Single edits to a three-helix minibinder against a bacterial multi-ubiquitin domain protein

The target is a multi-ubiquitin domain-containing protein from bacteria, and the sequence used may be only one domain of it.
Target sequence: MNEKEHKHDVGHSKVRVHIDRKQYESPNPTTGSALYVLGHVPHGFELFQEVEGKQEDKVIPNDGNEIHLKEDEHFYSTKEFKIIVNGRPKEVTSKELSFTEIVSLAFSNPPTGENILFTVTYEKGKGSRPEGTLVEGQSVHIKNGMIFNVTATDKS
The binder is a 90-residue helical minibinder.
Starting binder sequence: QSSSSSSDEKARILFQEIKSWIKELKRAGSEYGDFMRYVYNAFKKVFEESDKEKAIRVVRSLLQLIAIQAPDDPQLRARTESLLEQLESQ

Here is the predicted structure of the unmutated complex.
Amino acid sequence: MNEKEHKHDVGHSKVRVHIDRKQYESPNPTTGSALYVLGHVPHGFELFQEVEGKQEDKVIPNDGNEIHLKEDEHFYSTKEFKIIVNGRPKEVTSKELSFTEIVSLAFSNPPTGENILFTVTYEKGKGSRPEGTLVEGQSVHIKNGMIFNVTATDKS
Amino acid sequence: QSSSSSSDEKARILFQEIKSWIKELKRAGSEYGDFMRYVYNAFKKVFEESDKEKAIRVVRSLLQLIAIQAPDDPQLRARTESLLEQLESQ
């Protein structure tokens, strides 16, 4: 077994990262552009950093902004998804959208009030259940060409 | 304003150095010729769409990747270290 032999890395930070489920070594700090090159991100795709919990994954811009990494961070690349919300085309970059995010796509100025109820349904979704209903607090995986219908109902 | 003018000159020098290096690597049959083409294209994209200081930062970070990935190629290491030193002396 290897002992815990950590050299002091003053001024020579290297970190292990995972991009599209492949392991790489990256300098740290780095840039977004360097991560795109490291992970062989295809043209037209965007890179995302996986974030634990219910927070959105962070988009990594392909630019010169400085990025600080920690060991074993996970990244993935994906193309923009084109979906349809209430008959209108929308472009999204997240692999998942929440109920609230979909409502915001449907309405520029969503109706407000204590009696407003939003209903979200979808079709042409991912996997073996391509159709369904989304309730508040839920999210759904995004597939290119997915269709959402959002209704606002006043229960008063 | 004046820092953007200084970054323009630095970027032009780096474009020439990287293009020269790509030619050398390809002539030598090195697989790093294609990698350096990616470096050039990334640099060009940032240079054309963003400020030149960010473009220089991109080149530095990509050179640091080469230093990690190819530690046993003396010519590649020497050229990489020379460019990194040039970037840091500014």

Every structure and every binding outcome described here was computed with a model; nothing was measured, and whether any of these designs really binds is unknown.

In the starting model, the binder's third helix supplied most of the interface. Its Ile68 and Gln64 lay against the target's Pro27, with Ile68 also touching the target's Lys14. Leu65 sat on Leu38 of a short target helix, Leu62 on Ala34 and Val37 of the same helix, and Val58 on Ser33 at its start. Ser61 packed against Thr31 and hydrogen-bonded to it. Further along, the binder's Arg57 packed on Thr31 and hydrogen-bonded to the backbone of Gly64, while Lys54 packed on Gly64 and hydrogen-bonded to Asn65, both in a target loop. From the second helix, Phe35 added a contact with Val37. The site is therefore a greasy patch on a helix, flanked by a strand on one side and a polar loop on the other.

The first candidate put histidine in place of Ile68 on the binder's third helix. The edit is predicted to destabilize the complex. Ile68 had packed on the target's Lys14 and Pro27; with histidine, the model no longer placed the binder with confidence, so there are no new contacts to compare. A likely reason is that a more polar ring is a poorer partner for Pro27 than a purely greasy side chain. The starting design remained the best design so far.

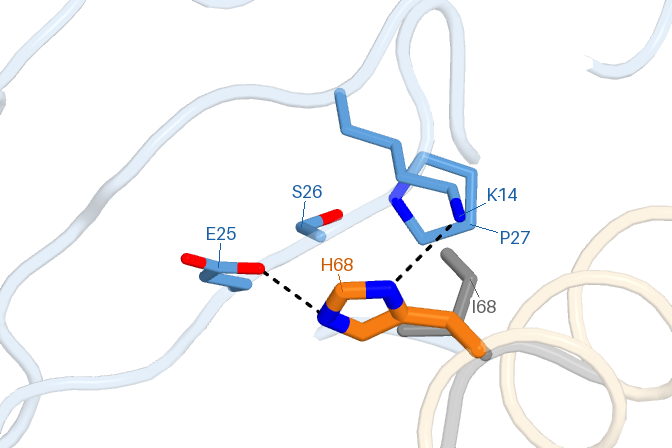
Histidine in place of the binder's Ile68, with the old side chain in gray, the new one in orange and the target's Lys14, Glu25, Ser26 and Pro27 in blue. Dashes in these pictures mark polar contacts in a single prediction; the discussion ignores those that don't recur across predictions.

The second candidate carried arginine in place of Leu25, on the binder's first helix. It underperformed the starting design in silico, which was kept. Leu25 had no steady contact with the target, and the arginine version gave no reliable placement either. The contacts do not explain this result; they show only that a residue away from the interface can still matter to the prediction.

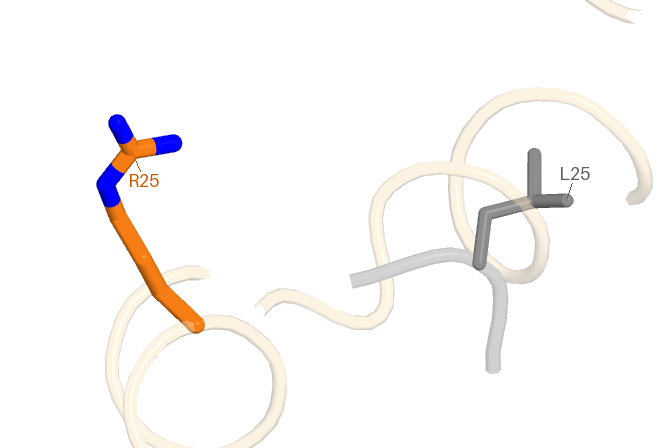
Arginine in place of the binder's Leu25, laid onto the earlier design's pose, with no target residue close enough to be drawn.

Next came leucine in place of Lys54, near the start of the binder's third helix. This edit, too, is predicted to destabilize the complex, and it was not carried forward. Lys54 had rested on the target's Gly64 and hydrogen-bonded to Asn65. Leucine has no charge and cannot form a hydrogen bond through its side chain, which probably suits this polar loop less well, although the variant's own pose was too uncertain to show what replaced the lost contacts.

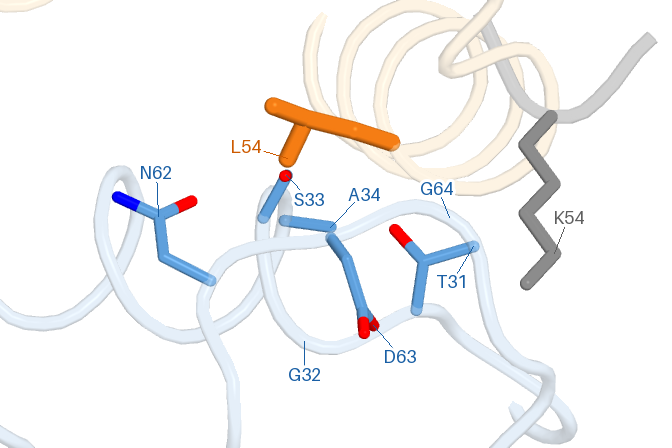
Leucine in place of the binder's Lys54, laid onto the earlier design's pose, with the target's Thr31, Gly32, Ser33, Ala34, Asn62, Asp63 and Gly64.

The fourth candidate had isoleucine in place of Leu65, a residue of the third helix that packed on the target's Leu38. Despite being so conservative, the edit fared worse than the starting design in the predictions. Both side chains are greasy and of equal size, differing only in where they branch, so shape may be what counted. With no trustworthy pose for the variant, that stays a guess, and Leu65 was retained.

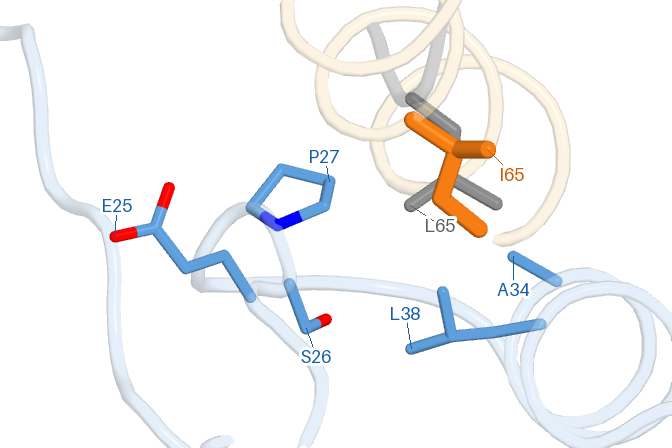
Isoleucine in place of the binder's Leu65, laid onto the earlier design's pose, with the target's Glu25, Ser26, Pro27, Ala34 and Leu38.

Lysine in place of Val46, on the second helix, was tried next. It is predicted to weaken the complex, so Val46 stayed. The valine had only grazed the target's Ser33, Asn62 and Asp63. A positive charge near Asp63 might have been expected to help, yet the model could not settle on a pose for the lysine version, and the contacts offer no clear explanation.

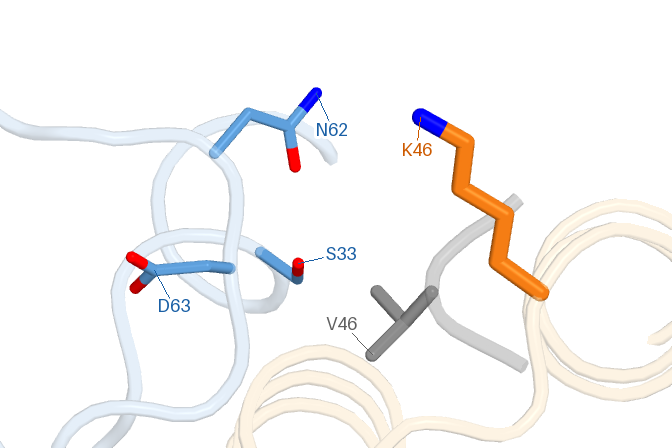
Lysine in place of the binder's Val46, laid onto the earlier design's pose, with the target's Ser33, Asn62 and Asp63.

In the sixth candidate, glycine stood in place of Phe35, also on the second helix. The edited binder underperformed in silico and was dropped. Phe35 had packed its aromatic ring on the target's Val37. Glycine has no side chain to offer, so the simplest inference is that this greasy contact was lost; the variant's position on the target was itself left unresolved.

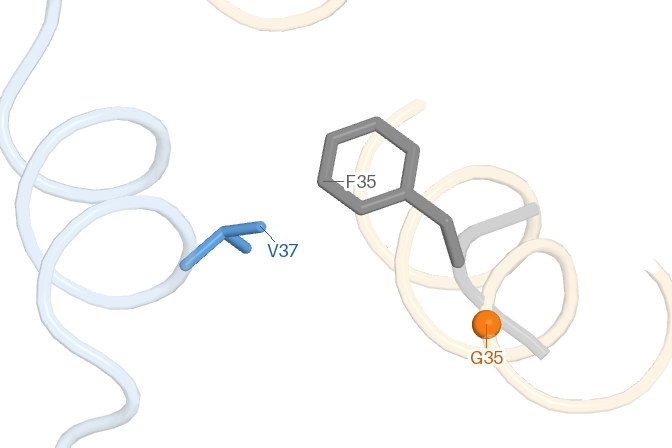
Glycine in place of the binder's Phe35, laid onto the earlier design's pose, with the target's Val37.

The seventh candidate returned to Lys54, this time with glutamate in its place. The model again predicts a less stable complex than with the lysine, which was kept. Lys54 had contacted Gly64 and hydrogen-bonded to Asn65. Glutamate can also hydrogen-bond, but its charge is opposite. Since neutral leucine fared worse here as well, losing the positive charge is one explanation that fits both edits, though no dependable pose was available to test it.

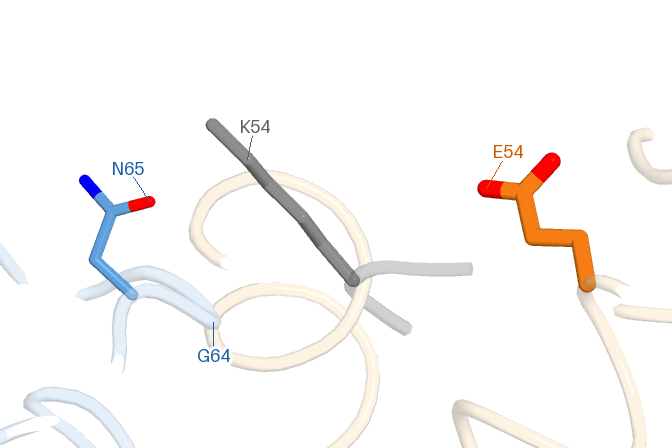
Glutamate in place of the binder's Lys54, laid onto the earlier design's pose, with the target's Gly64 and Asn65.

One turn further along the third helix, leucine was placed instead of Arg57. This candidate is predicted to bind less well than the starting design, which stood unchanged. The arginine had packed on the target's Thr31 and hydrogen-bonded to the backbone of Gly64. Leucine might still touch Thr31, but its side chain cannot make that hydrogen bond, a plausible cost in a loop setting. The computed pose was not firm enough to say more.

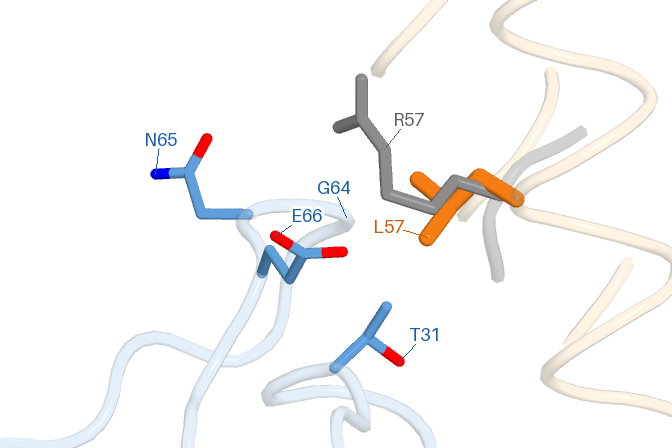
Leucine in place of the binder's Arg57, laid onto the earlier design's pose, with the target's Thr31, Gly64, Asn65 and Glu66.

Glutamate in place of Leu62 tested the middle of the third helix. The edit is predicted to destabilize the complex, and the leucine was kept. Leu62 had packed on the target's Ala34 and Val37, both greasy. Placing a negative charge against such a surface is probably unfavorable, and the model found no convincing arrangement for it.

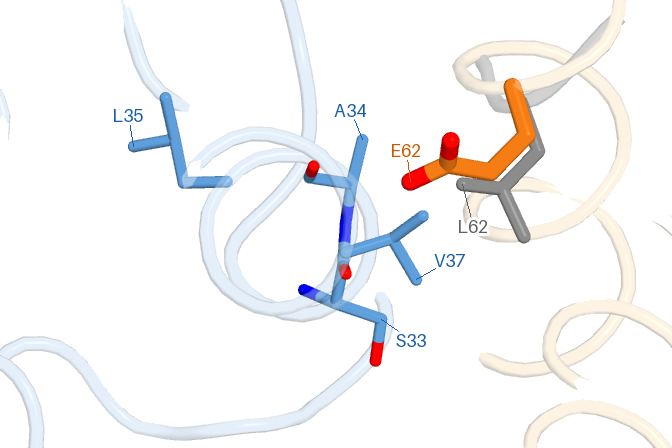
Glutamate in place of the binder's Leu62, laid onto the earlier design's pose, with the target's Ser33, Ala34, Leu35 and Val37.

The tenth candidate had phenylalanine in place of Arg57. It too fell short of the best design so far, still the starting one. As with leucine, the side chain that had packed on Thr31 and hydrogen-bonded to the backbone of Gly64 gave way to one that cannot hydrogen-bond. That shared loss is consistent with both results, but here again the variant's pose was not well defined.

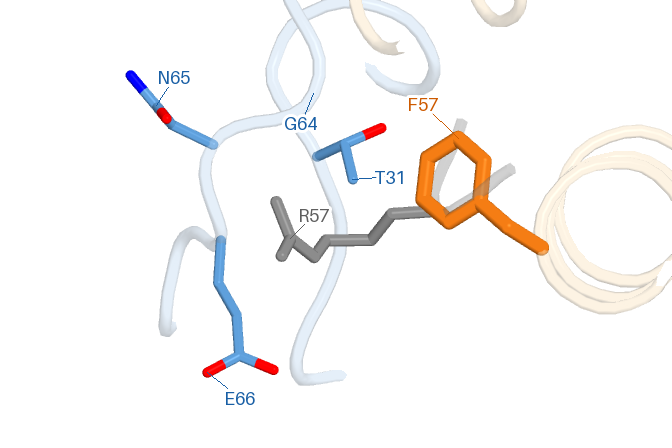
Phenylalanine in place of the binder's Arg57, laid onto the earlier design's pose, with the target's Thr31, Gly64, Asn65 and Glu66.

At the neighboring position, phenylalanine replaced Val58. The larger side chain is predicted to make the complex less stable, and Val58 was retained. The valine had packed on the target's Ser33, at the start of the target helix. An aromatic ring is much bulkier and may not fit there, although the model's uncertainty about the pose means no clash can be confirmed.

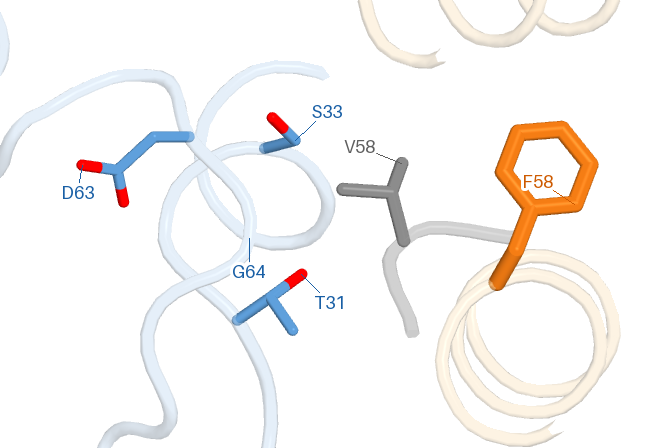
Phenylalanine in place of the binder's Val58, laid onto the earlier design's pose, with the target's Thr31, Ser33, Asp63 and Gly64.

The twelfth candidate revisited Ile68, now with lysine in its place. It ranked below the best design so far and was set aside. Ile68 had touched Lys14 and Pro27 on the target. Lysine brings a positive charge close to Lys14, and, like histidine before it, gives up a purely greasy side chain; that loss is the reason common to both edits. No confident contacts were available for the new residue.

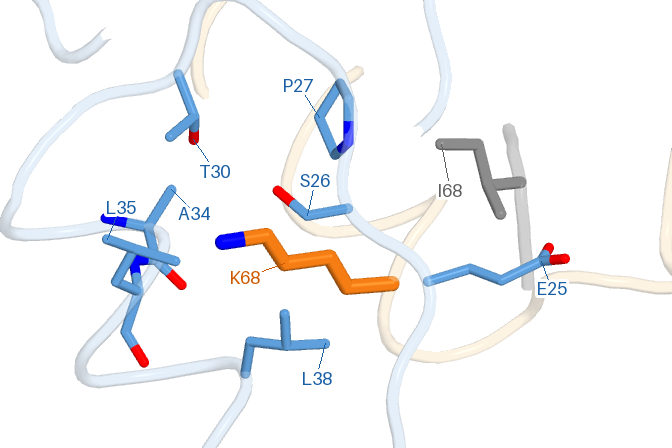
Lysine in place of the binder's Ile68, laid onto the earlier design's pose, with the target's Glu25, Ser26, Pro27, Thr30, Ala34, Leu35 and Leu38.

The thirteenth candidate had asparagine in place of Arg57. This edit is predicted to stabilize the complex by a large margin, and it was carried forward as the best design so far. Asn57 gave up the packing on the target's Thr31 but kept the hydrogen bond to the backbone of Gly64. Elsewhere, the binder's Tyr38 now packed on Val37, and Lys54 packed on Asn65. A shorter, uncharged side chain that still hydrogen-bonds seems to suit this spot, in line with the poorer showing of leucine and phenylalanine.

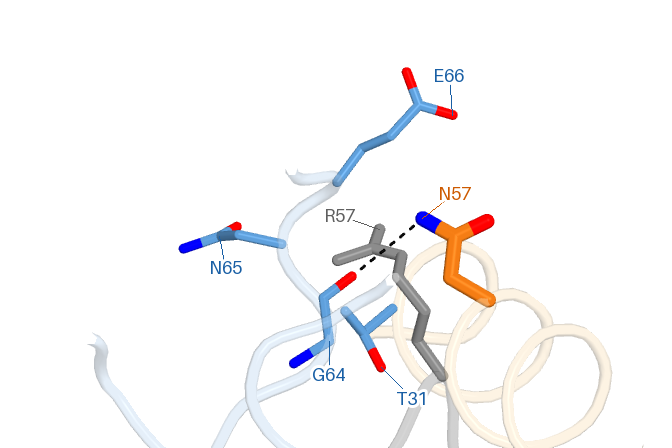
Asparagine in place of the binder's Arg57, with the target's Thr31, Gly64, Asn65 and Glu66.

On top of Asn57, the next candidate placed alanine instead of Val58. It strongly outperformed its parent in silico and became the best design so far. The alanine itself made only slight contact with Thr31, Ser33 and Gly64, less than the valine's packing on Ser33. The gains lay on the second helix: Tyr38 packed on the target's His40 and hydrogen-bonded to its backbone, and Lys45 hydrogen-bonded to the backbone of Asn62. Lys54 lost its hydrogen bond to Asn65. Perhaps the smaller residue let the helices sit more favorably, but the contacts cannot prove it.

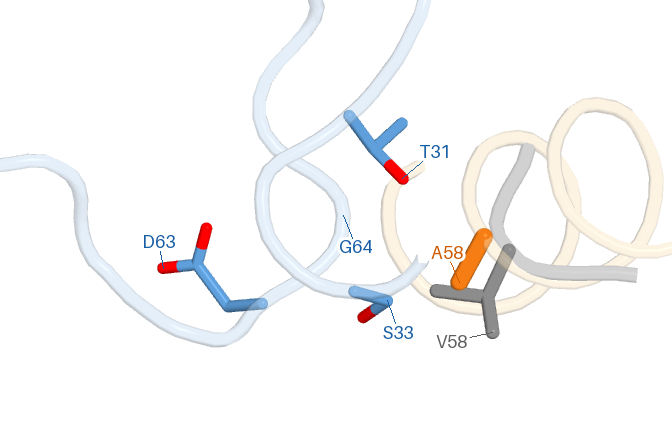
Alanine in place of the binder's Val58, with the target's Thr31, Ser33, Asp63 and Gly64.

The last candidate, built on both edits, had arginine in place of Ser61. It is predicted to destabilize the complex severely, so the serine stayed. Ser61 had packed on the target's Thr30 and Thr31 and hydrogen-bonded to Thr31. Arginine is far longer and charged, and probably too large for a place where a small polar residue fitted; the model gave it no settled pose.

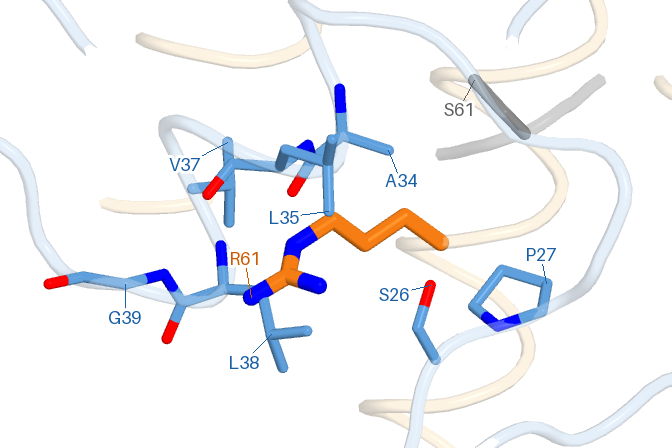
Arginine in place of the binder's Ser61, laid onto the earlier design's pose, with the target's Ser26, Pro27, Ala34, Leu35, Val37, Leu38 and Gly39.

The overall best was thus the binder with Asn57 and Ala58, predicted to be far better than the starting design.
Final binder sequence: QSSSSSSDEKARILFQEIKSWIKELKRAGSEYGDFMRYVYNAFKKVFEESDKEKAINAVRSLLQLIAIQAPDDPQLRARTESLLEQLESQ

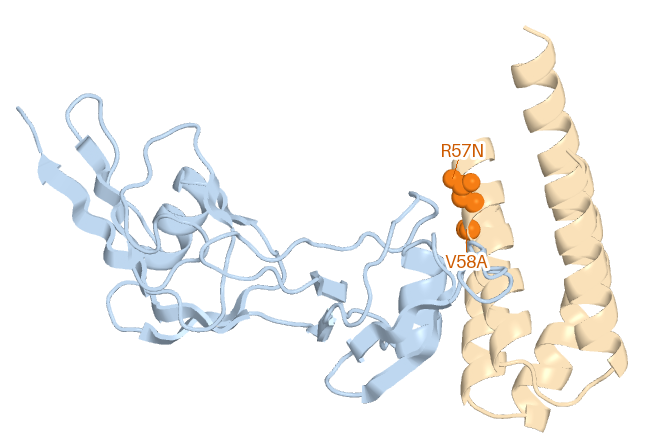
The whole final complex, with the target in pale blue, the binder in pale orange and the side chains that differ from the start as orange spheres.

For this target, the predictions favor a greasy core on the binder's third helix. Leu62 and Leu65 cover the target's Ala34, Val37 and Leu38, and Ile68 covers Lys14 and Pro27. Charge at 62, polar or charged residues at 68, and even isoleucine at 65 all fared worse. Phe35 on the second helix should keep a side chain that reaches Val37; only glycine was tried there.

Around the target's loops, small and polar did better. At 57, asparagine, which keeps the hydrogen bond to the Gly64 backbone, was favored over arginine, leucine and phenylalanine. At 58, alanine was favored over valine once Asn57 was present, while phenylalanine had done worse beside Arg57. Ser61 is best left small, to meet Thr30 and Thr31. Lysine at 54 beat both leucine and glutamate, but its hydrogen bond to Asn65 seems dispensable, since the final design lacks it. Tyr38 and Lys45 are worth preserving for their modelled hydrogen bonds to the backbones of His40 and Asn62, though neither was edited. Leu25 and Val46 are also safer unchanged, at least against arginine and lysine respectively, for reasons the contacts leave open.